Designing a minibinder for a HIT domain-containing protein

The target is a HIT domain-containing protein, a member of the histidine triad family. The site of interest combines a helix, a strand and nearby loops, with hydrophobic side chains flanked by charged ones.

Target sequence: MSNLEAMSPDPSQTGDFASNSPAGRPVDPPPAPAAPEPAAIASGAAANDTIFGRILRGEIPCDAVYADDLCLAFRDVNPQAPVHLLVIPREALANLGDAGGQHRELLGHLLLVAAKVARQEGLEGWRTVINSGAEAGQTVFHLHVHVIGGRPLAWPPG

Starting binder, 91 residues long: GLSDEELAKRAVEAYYEGRPEDVEKAAEVALAIAKRIYENLKKEGASSGDLKMVEKVIEAAENPETRKDAPYMLMAVILMIRRRRRRRRRR

Predicted structure:
């Protein structure tokens, strides 16, 4: 008979925000992780005719910072902040409004990757934005999660 | 005038605004800039990888099926080459 205790680590021991140390002075950020290999970037290409679909198929280059079987993250070519990344699913979804319950795990993964790549860039604060529809400023109809940081960010957002 | 990067940035903005006539003009601008960048990189002895990236932009801009992508490709390549050069100079 096994006596299995909950084996998950204490979240305060594994969470970044749980170790709130005041910084004395800025230090150089750690070196960026190596960029993903081109084959990993093009894996699982989307079928759509958007520029992001073409990036996912390897037809257009991008400055990738993260790739896996579900998503790709890369630098925006017209950055609106010192750090401006896009996290996109490989599955072709036009925007958040086209997602259903079957996409719960995918959407959660995109947000976790957004936080991961923000921290890899050395950000202690960032803004995550998903624009849905032309009225919200969406111009490429392939779901993309903006990660924006590296400067103070104003409120309101628009 | 605007620098090649500033012109490329405006070309990408024209693509995102979605006006077809502006997309064709942006592709022509991207082609001109890409050719200029290619010749400058060649004179500087740039790596074959850097030259091949710019060649792909030229090829895309000259092909009617792909020229709409040329402004984005150009800007991506400019930024990627600049980031690689900064990393090498940091030793």
């Amino acid at each position: 008979m096994s006596n299995l205790e909950a084996m998950s680590p204490d979240p305060s021991q594994t969470g970044d925000f749980a170790s709130n140390s005041p910084a004395g002075r800025p230090v150089d950020p750690p070196p960026a992780p190596a960029a993903p290999e081109p084959a990993a970037i093009a894996s699982g290409a989307a079928a759509n005719d958007t520029i992001f679909g073409r990036i996912l198929r390897g037809e257009i280059p991008c400055d990738a910072v993260y790739a896996d079987d579900l998503c790709l993250a890369f630098r925006d070519v017209n950055p609106q902040a010192p750090v401006h990344l896009l996290v996109i699913p490989r599955e072709a979804l036009a925007n958040l409004g086209d997602a259903g319950g079957q996409h719960r795990e995918l959407l959660g993964h995109l947000l976790l990757v957004a936080a991961k790549v923000a921290r890899q860039e050395g950000l202690e604060g960032w803004r995550t934005v998903i624009n849905s529809g032309a009225e919200a400023g969406q111009t490429v109809f392939h779901l993309h999660v903006h990660v924006i940081g590296g400067r103070p960010l104003a409120w309101p957002p628009g | 005038g605007l620098s090649d990067e500033e012109l490329a940035k405006r070309a990408v903005e024209a693509y995102y605004e979605g006006r077809p006539e502006d997309v064709e003009k942006a592709a022509e601008v991207a082609l001109a800039i890409a050719k200029r960048i290619y010749e400058n990189l060649k004179k500087e002895g740039a790596s074959s990888g850097d030259l091949k990236m710019v060649e792909k932009v030229i090829e895309a801009a000259e092909n009617p099926e792909t020229r709409k992508d040329a402004p984005y490709m150009l800007m991506a390549v400019i930024l990627m080459i600049r980031r690689r050069r900064r990393r090498r100079r940091r030793r």

The binder initially uses its fourth helix to cover target Ile51, Ile55, Ile60 and Val77 and to form salt bridges with target Arg54 and Asp63. Its first helix reaches target Ile51, Asn78, Thr139 and Val140. All structures here are computed, so every effect on binding is a prediction rather than a measurement.

Each trial makes substitutions in the running best, which begins as the starting binder.

What's the predicted binding outcome of p.Lys9Ser, p.Tyr72Asp and p.Met80Phe? Result: a large reduction. The variant has no reliable position on the target. Binder Tyr72 normally nestles among target Ile51, Ile55, Ile60 and Val77, where a short, charged aspartate probably fits poorly, although the other substitutions may contribute.

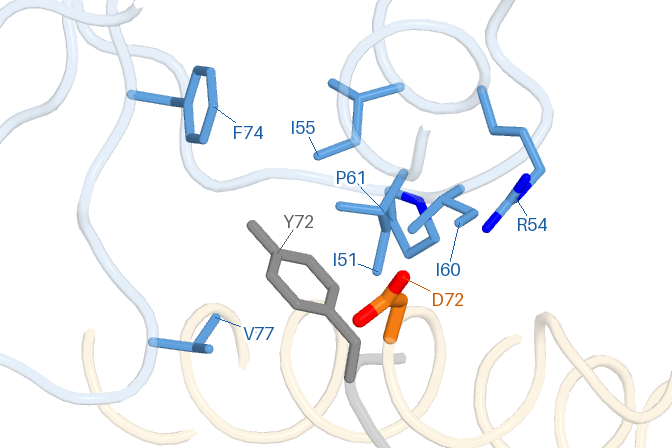
Binder p.Tyr72Asp overlaid on the earlier pose, with the old side chain gray, the new one orange and target residues, including Ile51, Ile55, Ile60 and Val77, blue. Only one of the repeated predictions is pictured each time, with dashes for its possible hydrogen bonds; the discussion ignores those that don't recur across predictions.

Are p.Tyr16His, p.Ala76Arg and p.Leu79Met likely to harm binding? Result: yes, likely very harmful. No convincing complex emerges. Binder Ala76 only grazes target Pro61 and Val77, so a long, charged arginine may crowd that nonpolar spot. Changing Tyr16, against target Thr139 and Val140, or Leu79, against target Val77, could also matter.

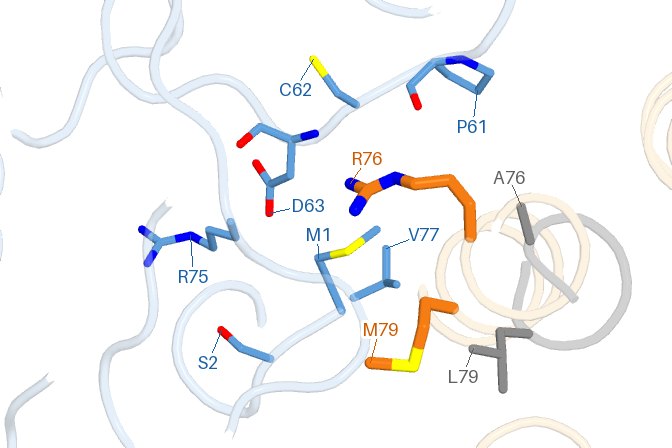
Binder p.Ala76Arg and p.Leu79Met near target Pro61, Cys62, Asp63, Arg75 and Val77.

What is the expected affinity change for p.Asp69Glu with p.Val77Tyr? Result: a decrease. Glu69 keeps the salt bridge to target Arg54 but trades target Ile60 for Ile51, while binder Tyr77 settles against target Pro61. The binder shifts, separating Met73 from target Pro61 and Met80 from target Asp63, losses that may outweigh the gains.

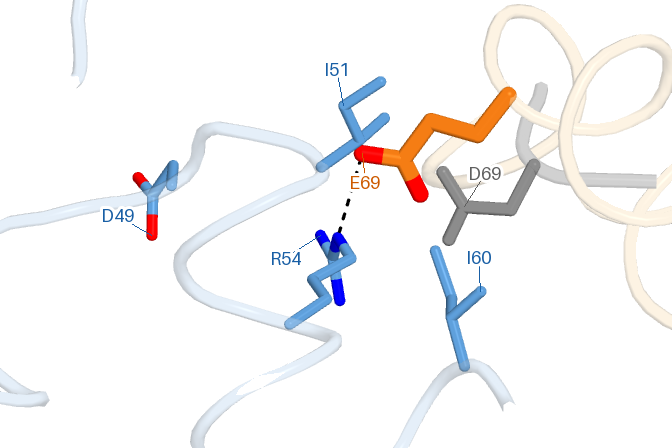
Binder p.Asp69Glu beside target Ile51, Arg54 and Ile60.

Is p.Tyr72Ser with p.Met80Ile an upgrade? Result: no, a large predicted downgrade. The binder's placement becomes uncertain. Serine is probably too small and polar to cover the hydrophobic patch beneath Tyr72, though this trial alone cannot separate the two substitutions.

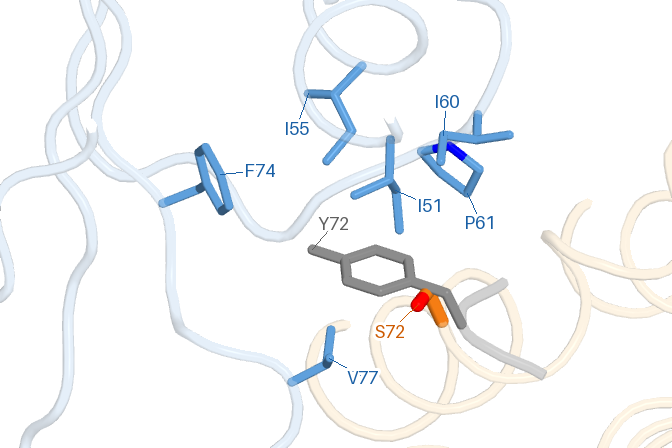
Binder p.Tyr72Ser facing target Ile51, Ile55, Ile60 and Val77.

What's the modelled binding outcome of p.Tyr72Arg, p.Met73Tyr and p.Arg83Ala? Result: a large reduction. There is no dependable bound structure to inspect. The old contacts suggest two problems: Arg72 brings a charge to the target's isoleucines, and Ala83 cannot form a salt bridge with target Asp63.

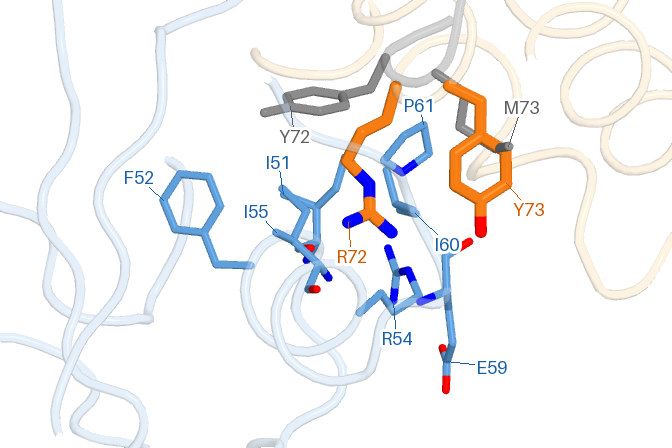
Binder p.Tyr72Arg and p.Met73Tyr overlaid on the earlier pose, near target Ile51, Ile55, Ile60 and Pro61.

Are p.Ala76Ile and p.Met80Lys likely to hurt binding? Result: yes, likely harmful. The pose shifts, with Ile76 resting on target Pro61 and Cys62 and Lys80 lying against target Asp63, as methionine does. Lysine gains no salt bridge there, but the contacts do not clearly explain the decline.

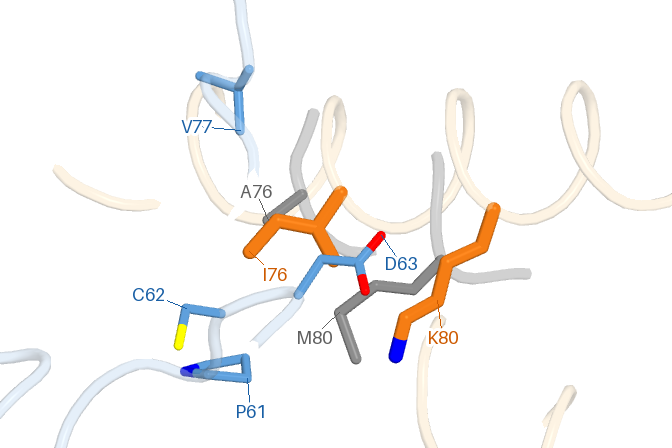
Binder p.Ala76Ile and p.Met80Lys with target Pro61, Cys62, Asp63 and Val77.

What affinity change is expected from p.Tyr72Phe and p.Met75Pro? Result: a large decrease. The variant finds no clear seat on the target. Phenylalanine retains the ring but lacks the hydroxyl, while proline replaces a side chain touching target Val77 and tends to break helices. Distortion of the fourth helix is plausible, though the hydroxyl may matter too.

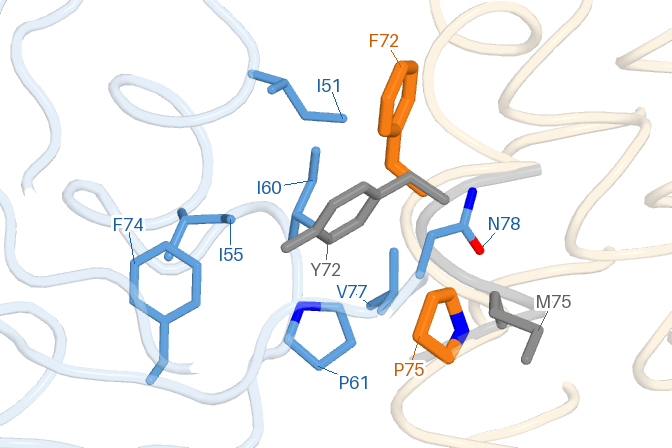
Binder p.Tyr72Phe and p.Met75Pro overlaid on the earlier pose, near target Ile51, Ile60, Val77 and Asn78.

Is p.Asp22Leu with p.Met80Ile an upgrade? Result: yes, a predicted upgrade, and both enter the running best. Where Met80 meets only target Asp63, the branched, hydrophobic Ile80 also engages target Pro61 and Cys62, although Met73 leaves that proline as the binder shifts. This broader packing may explain the gain. Binder position 22 has no lasting target contact either way, but could help indirectly.

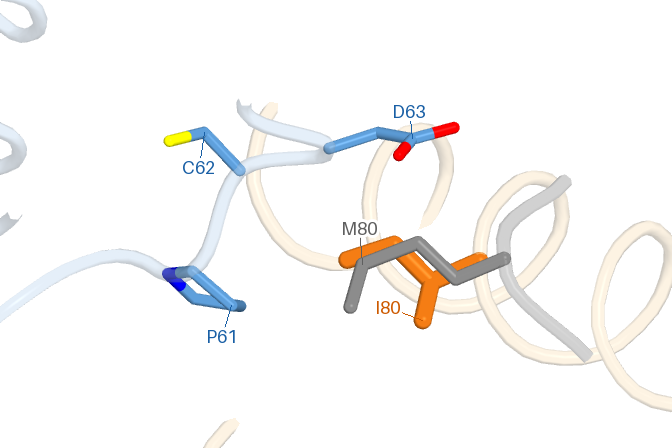
Binder p.Met80Ile beside target Pro61, Cys62 and Asp63.

What's the predicted binding outcome of p.Glu13Asn, p.Tyr15Phe and p.Leu79Lys? Result: a reduction. In the shifted pose, binder position 15 still rests on target Ile51, and position 13 loses a faint contact with target Asn78. Leu79 sits against target Val77, whereas Lys79 merely brushes it and target Pro79, so weaker hydrophobic packing is a reasonable suspect.

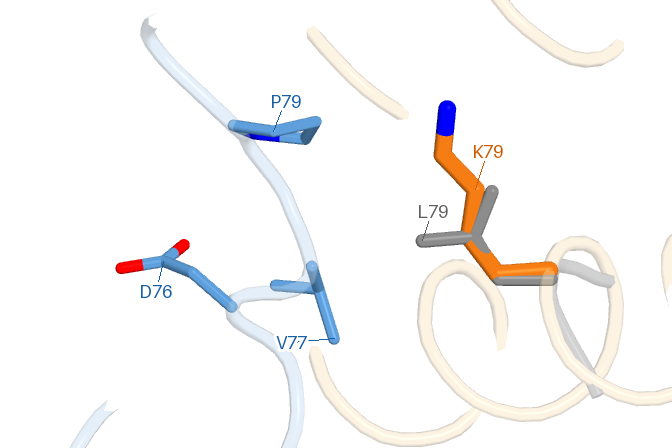
Binder p.Leu79Lys near target Asp76, Val77 and Pro79.

Are p.Asp69Gln and p.Arg83Gln likely to harm binding? Result: yes, likely very harmful. The complex can no longer be modelled with confidence. Asp69 pairs with target Arg54 and Arg83 with target Asp63, and neutral glutamines cannot reproduce either salt bridge. At least one of these pairs probably helps anchor the helix.

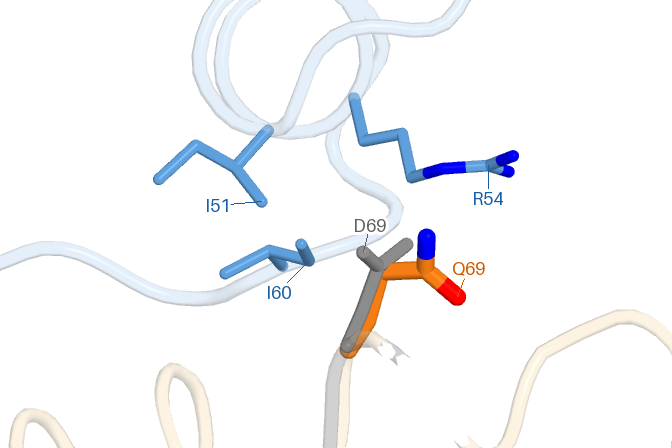
Binder p.Asp69Gln overlaid on the earlier pose, beside target Ile51, Arg54 and Ile60.

What is the expected affinity change for p.Tyr72Asn with p.Arg83Asp? Result: a large decrease. No trustworthy pose results. Asparagine takes the aromatic ring away from the hydrophobic patch, and Asp83 would face a like charge in target Asp63. Either could account for the loss.

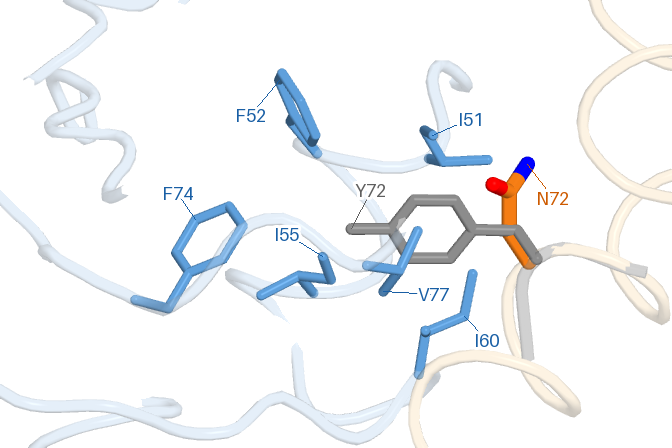
Binder p.Tyr72Asn overlaid on the earlier pose, among target Ile51, Ile55, Ile60 and Val77.

Do p.Tyr15Gln, p.Asp69Asn and p.Ile80Phe make an upgrade? Result: no, a large predicted downgrade. With the bound arrangement unresolved, all three are suspects. Gln15 removes a ring from target Ile51, Asn69 lacks the charge to pair with target Arg54, and Phe80 may be too bulky for the target loop at Pro61 to Asp63.

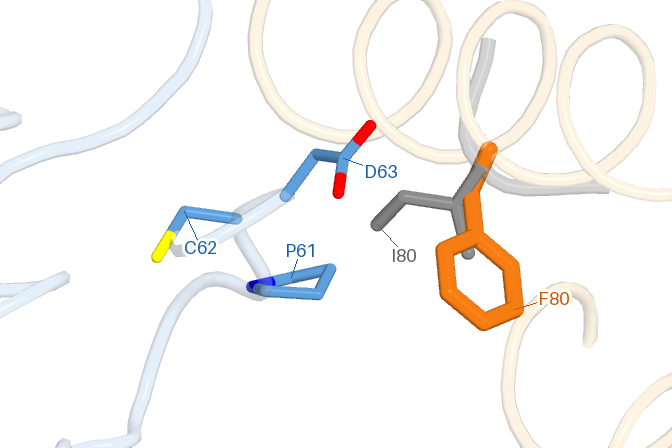
Binder p.Ile80Phe overlaid on the earlier pose, with target Pro61, Cys62 and Asp63.

What's the computed binding outcome of p.Asp69Arg, p.Ile80Glu and p.Arg83Lys? Result: a large reduction. The binder cannot be placed reliably. Repulsion is a plausible cause, since Arg69 would face target Arg54 and Glu80 would face target Asp63. Lys83 preserves the positive charge but has a shorter reach.

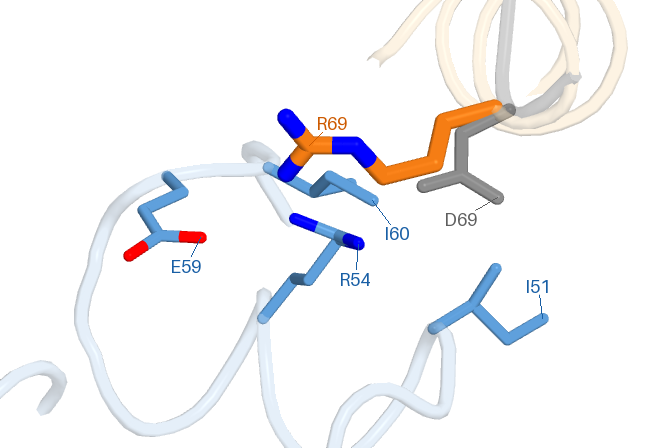
Binder p.Asp69Arg overlaid on the earlier pose, near target Ile51, Arg54, Glu59 and Ile60.

Are p.Ala76Val and p.Leu79Ile likely to hurt binding? Result: yes, likely very harmful. Ile79 still meets target Val77. As the binder moves, Val76 takes over target Pro61 and Cys62 from Ile80, and Met73 regains that proline. Extra bulk at position 76 may force a poorer fit, though the contacts hardly explain so large a drop.

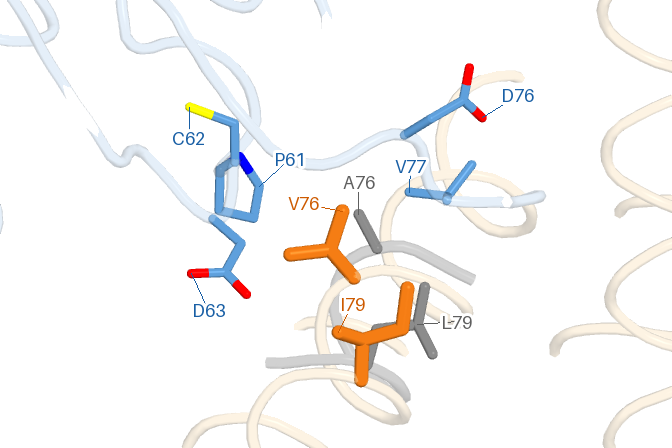
Binder p.Leu79Ile and p.Ala76Val with target Pro61, Cys62, Asp63 and Val77.

What affinity change is expected from p.Val12Phe and p.Met53Leu? Result: an increase, and both join the running best. Val12 has no stable hold on the target, but the larger Phe12 reaches target Val77 and Asn78, while Leu53 just skims target Pro61. The pose adjusts, moving Leu79 from target Val77 to Arg75 and lifting Tyr15 off target Ile51. The new aromatic packing may drive the gain, but it is not tested alone.

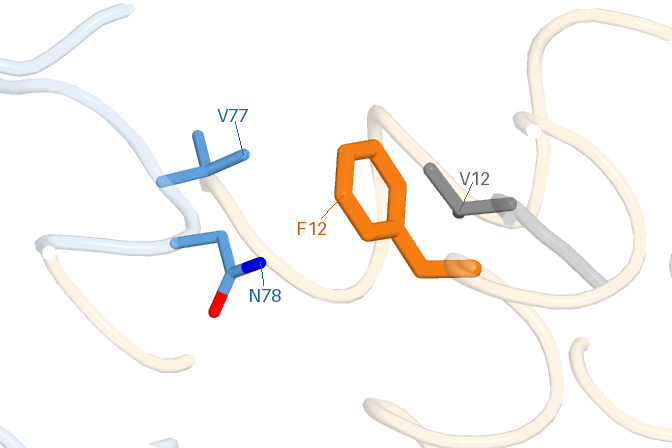
Binder p.Val12Phe beside target Val77 and Asn78.

Do p.Leu7Glu, p.Phe12Val and p.Leu53Met make an upgrade? Result: no, a predicted downgrade. Val12 keeps target Asn78 but loses target Val77, and Leu79 slips off target Arg75. Binder position 53 still skims target Pro61, and position 7 stays out of steady contact. This reversal supports the value of the previous pair, although Glu7 could have its own cost.

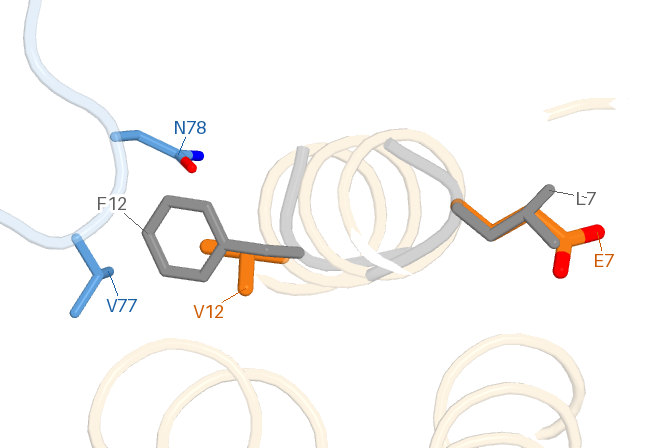
Binder p.Phe12Val and p.Leu7Glu, with the old binder overlaid on the new pose and target Val77 and Asn78 shown.

What's the predicted binding outcome of p.Tyr16Met, p.Glu17Tyr and p.Arg91Gln? Result: an improvement, and all three are kept. Tyr16's packing and hydrogen bond with target Thr139 give way to light contacts from Met16 to target Ile51, Thr139 and Val140. Tyr17 now leans on that threonine, where Glu17 makes no steady contact, and position 91 remains uninvolved. The ring may be better placed one position along, but the credit belongs to the set.

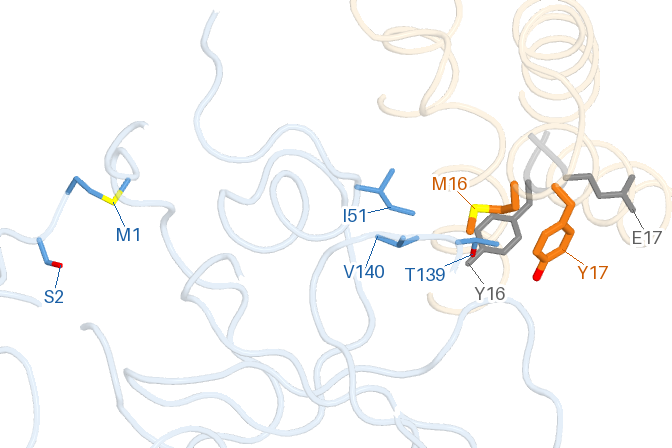
Binder p.Tyr16Met and p.Glu17Tyr near target Ile51, Thr139 and Val140.

The best design overall carries p.Val12Phe, p.Tyr16Met, p.Glu17Tyr, p.Asp22Leu, p.Met53Leu, p.Met80Ile and p.Arg91Gln. It is predicted to bind far better than the starting binder, with a confidently modelled interface.

Final sequence: GLSDEELAKRAFEAYMYGRPELVEKAAEVALAIAKRIYENLKKEGASSGDLKLVEKVIEAAENPETRKDAPYMLMAVILIIRRRRRRRRRQ

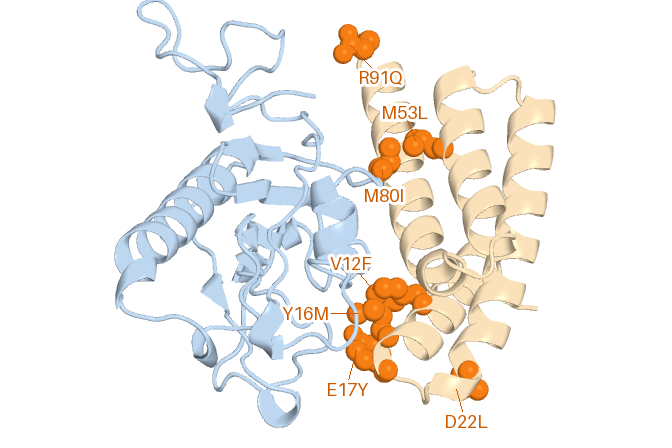
The whole final complex, with the target pale blue, the binder pale orange and side chains that differ from the start as orange spheres.

The predictions favor a helix with a hydrophobic center and a complementary charge on either side. Binder Tyr72 covers target Ile51, Ile55, Ile60 and Val77, supported by Met73 and Met75. An acidic Asp69 pairs with target Arg54, and a basic Arg83 with target Asp63. Between them, the favored designs keep a small alanine at 76, leucine at 79 and isoleucine at 80, the last against the target's Pro61 to Asp63 loop. On the first helix, they use aromatic rings, with Phe12 on target Val77 and Asn78 and Tyr17 on target Thr139.

Because the substitutions come in groups, each positional rule is an inference. With that limit, the predictions argue against small polar or charged replacements for Tyr72, neutralizing or reversing the charges at 69 and 83, enlarging Ala76, putting a charge at 79 or 80, and placing proline in the fourth helix.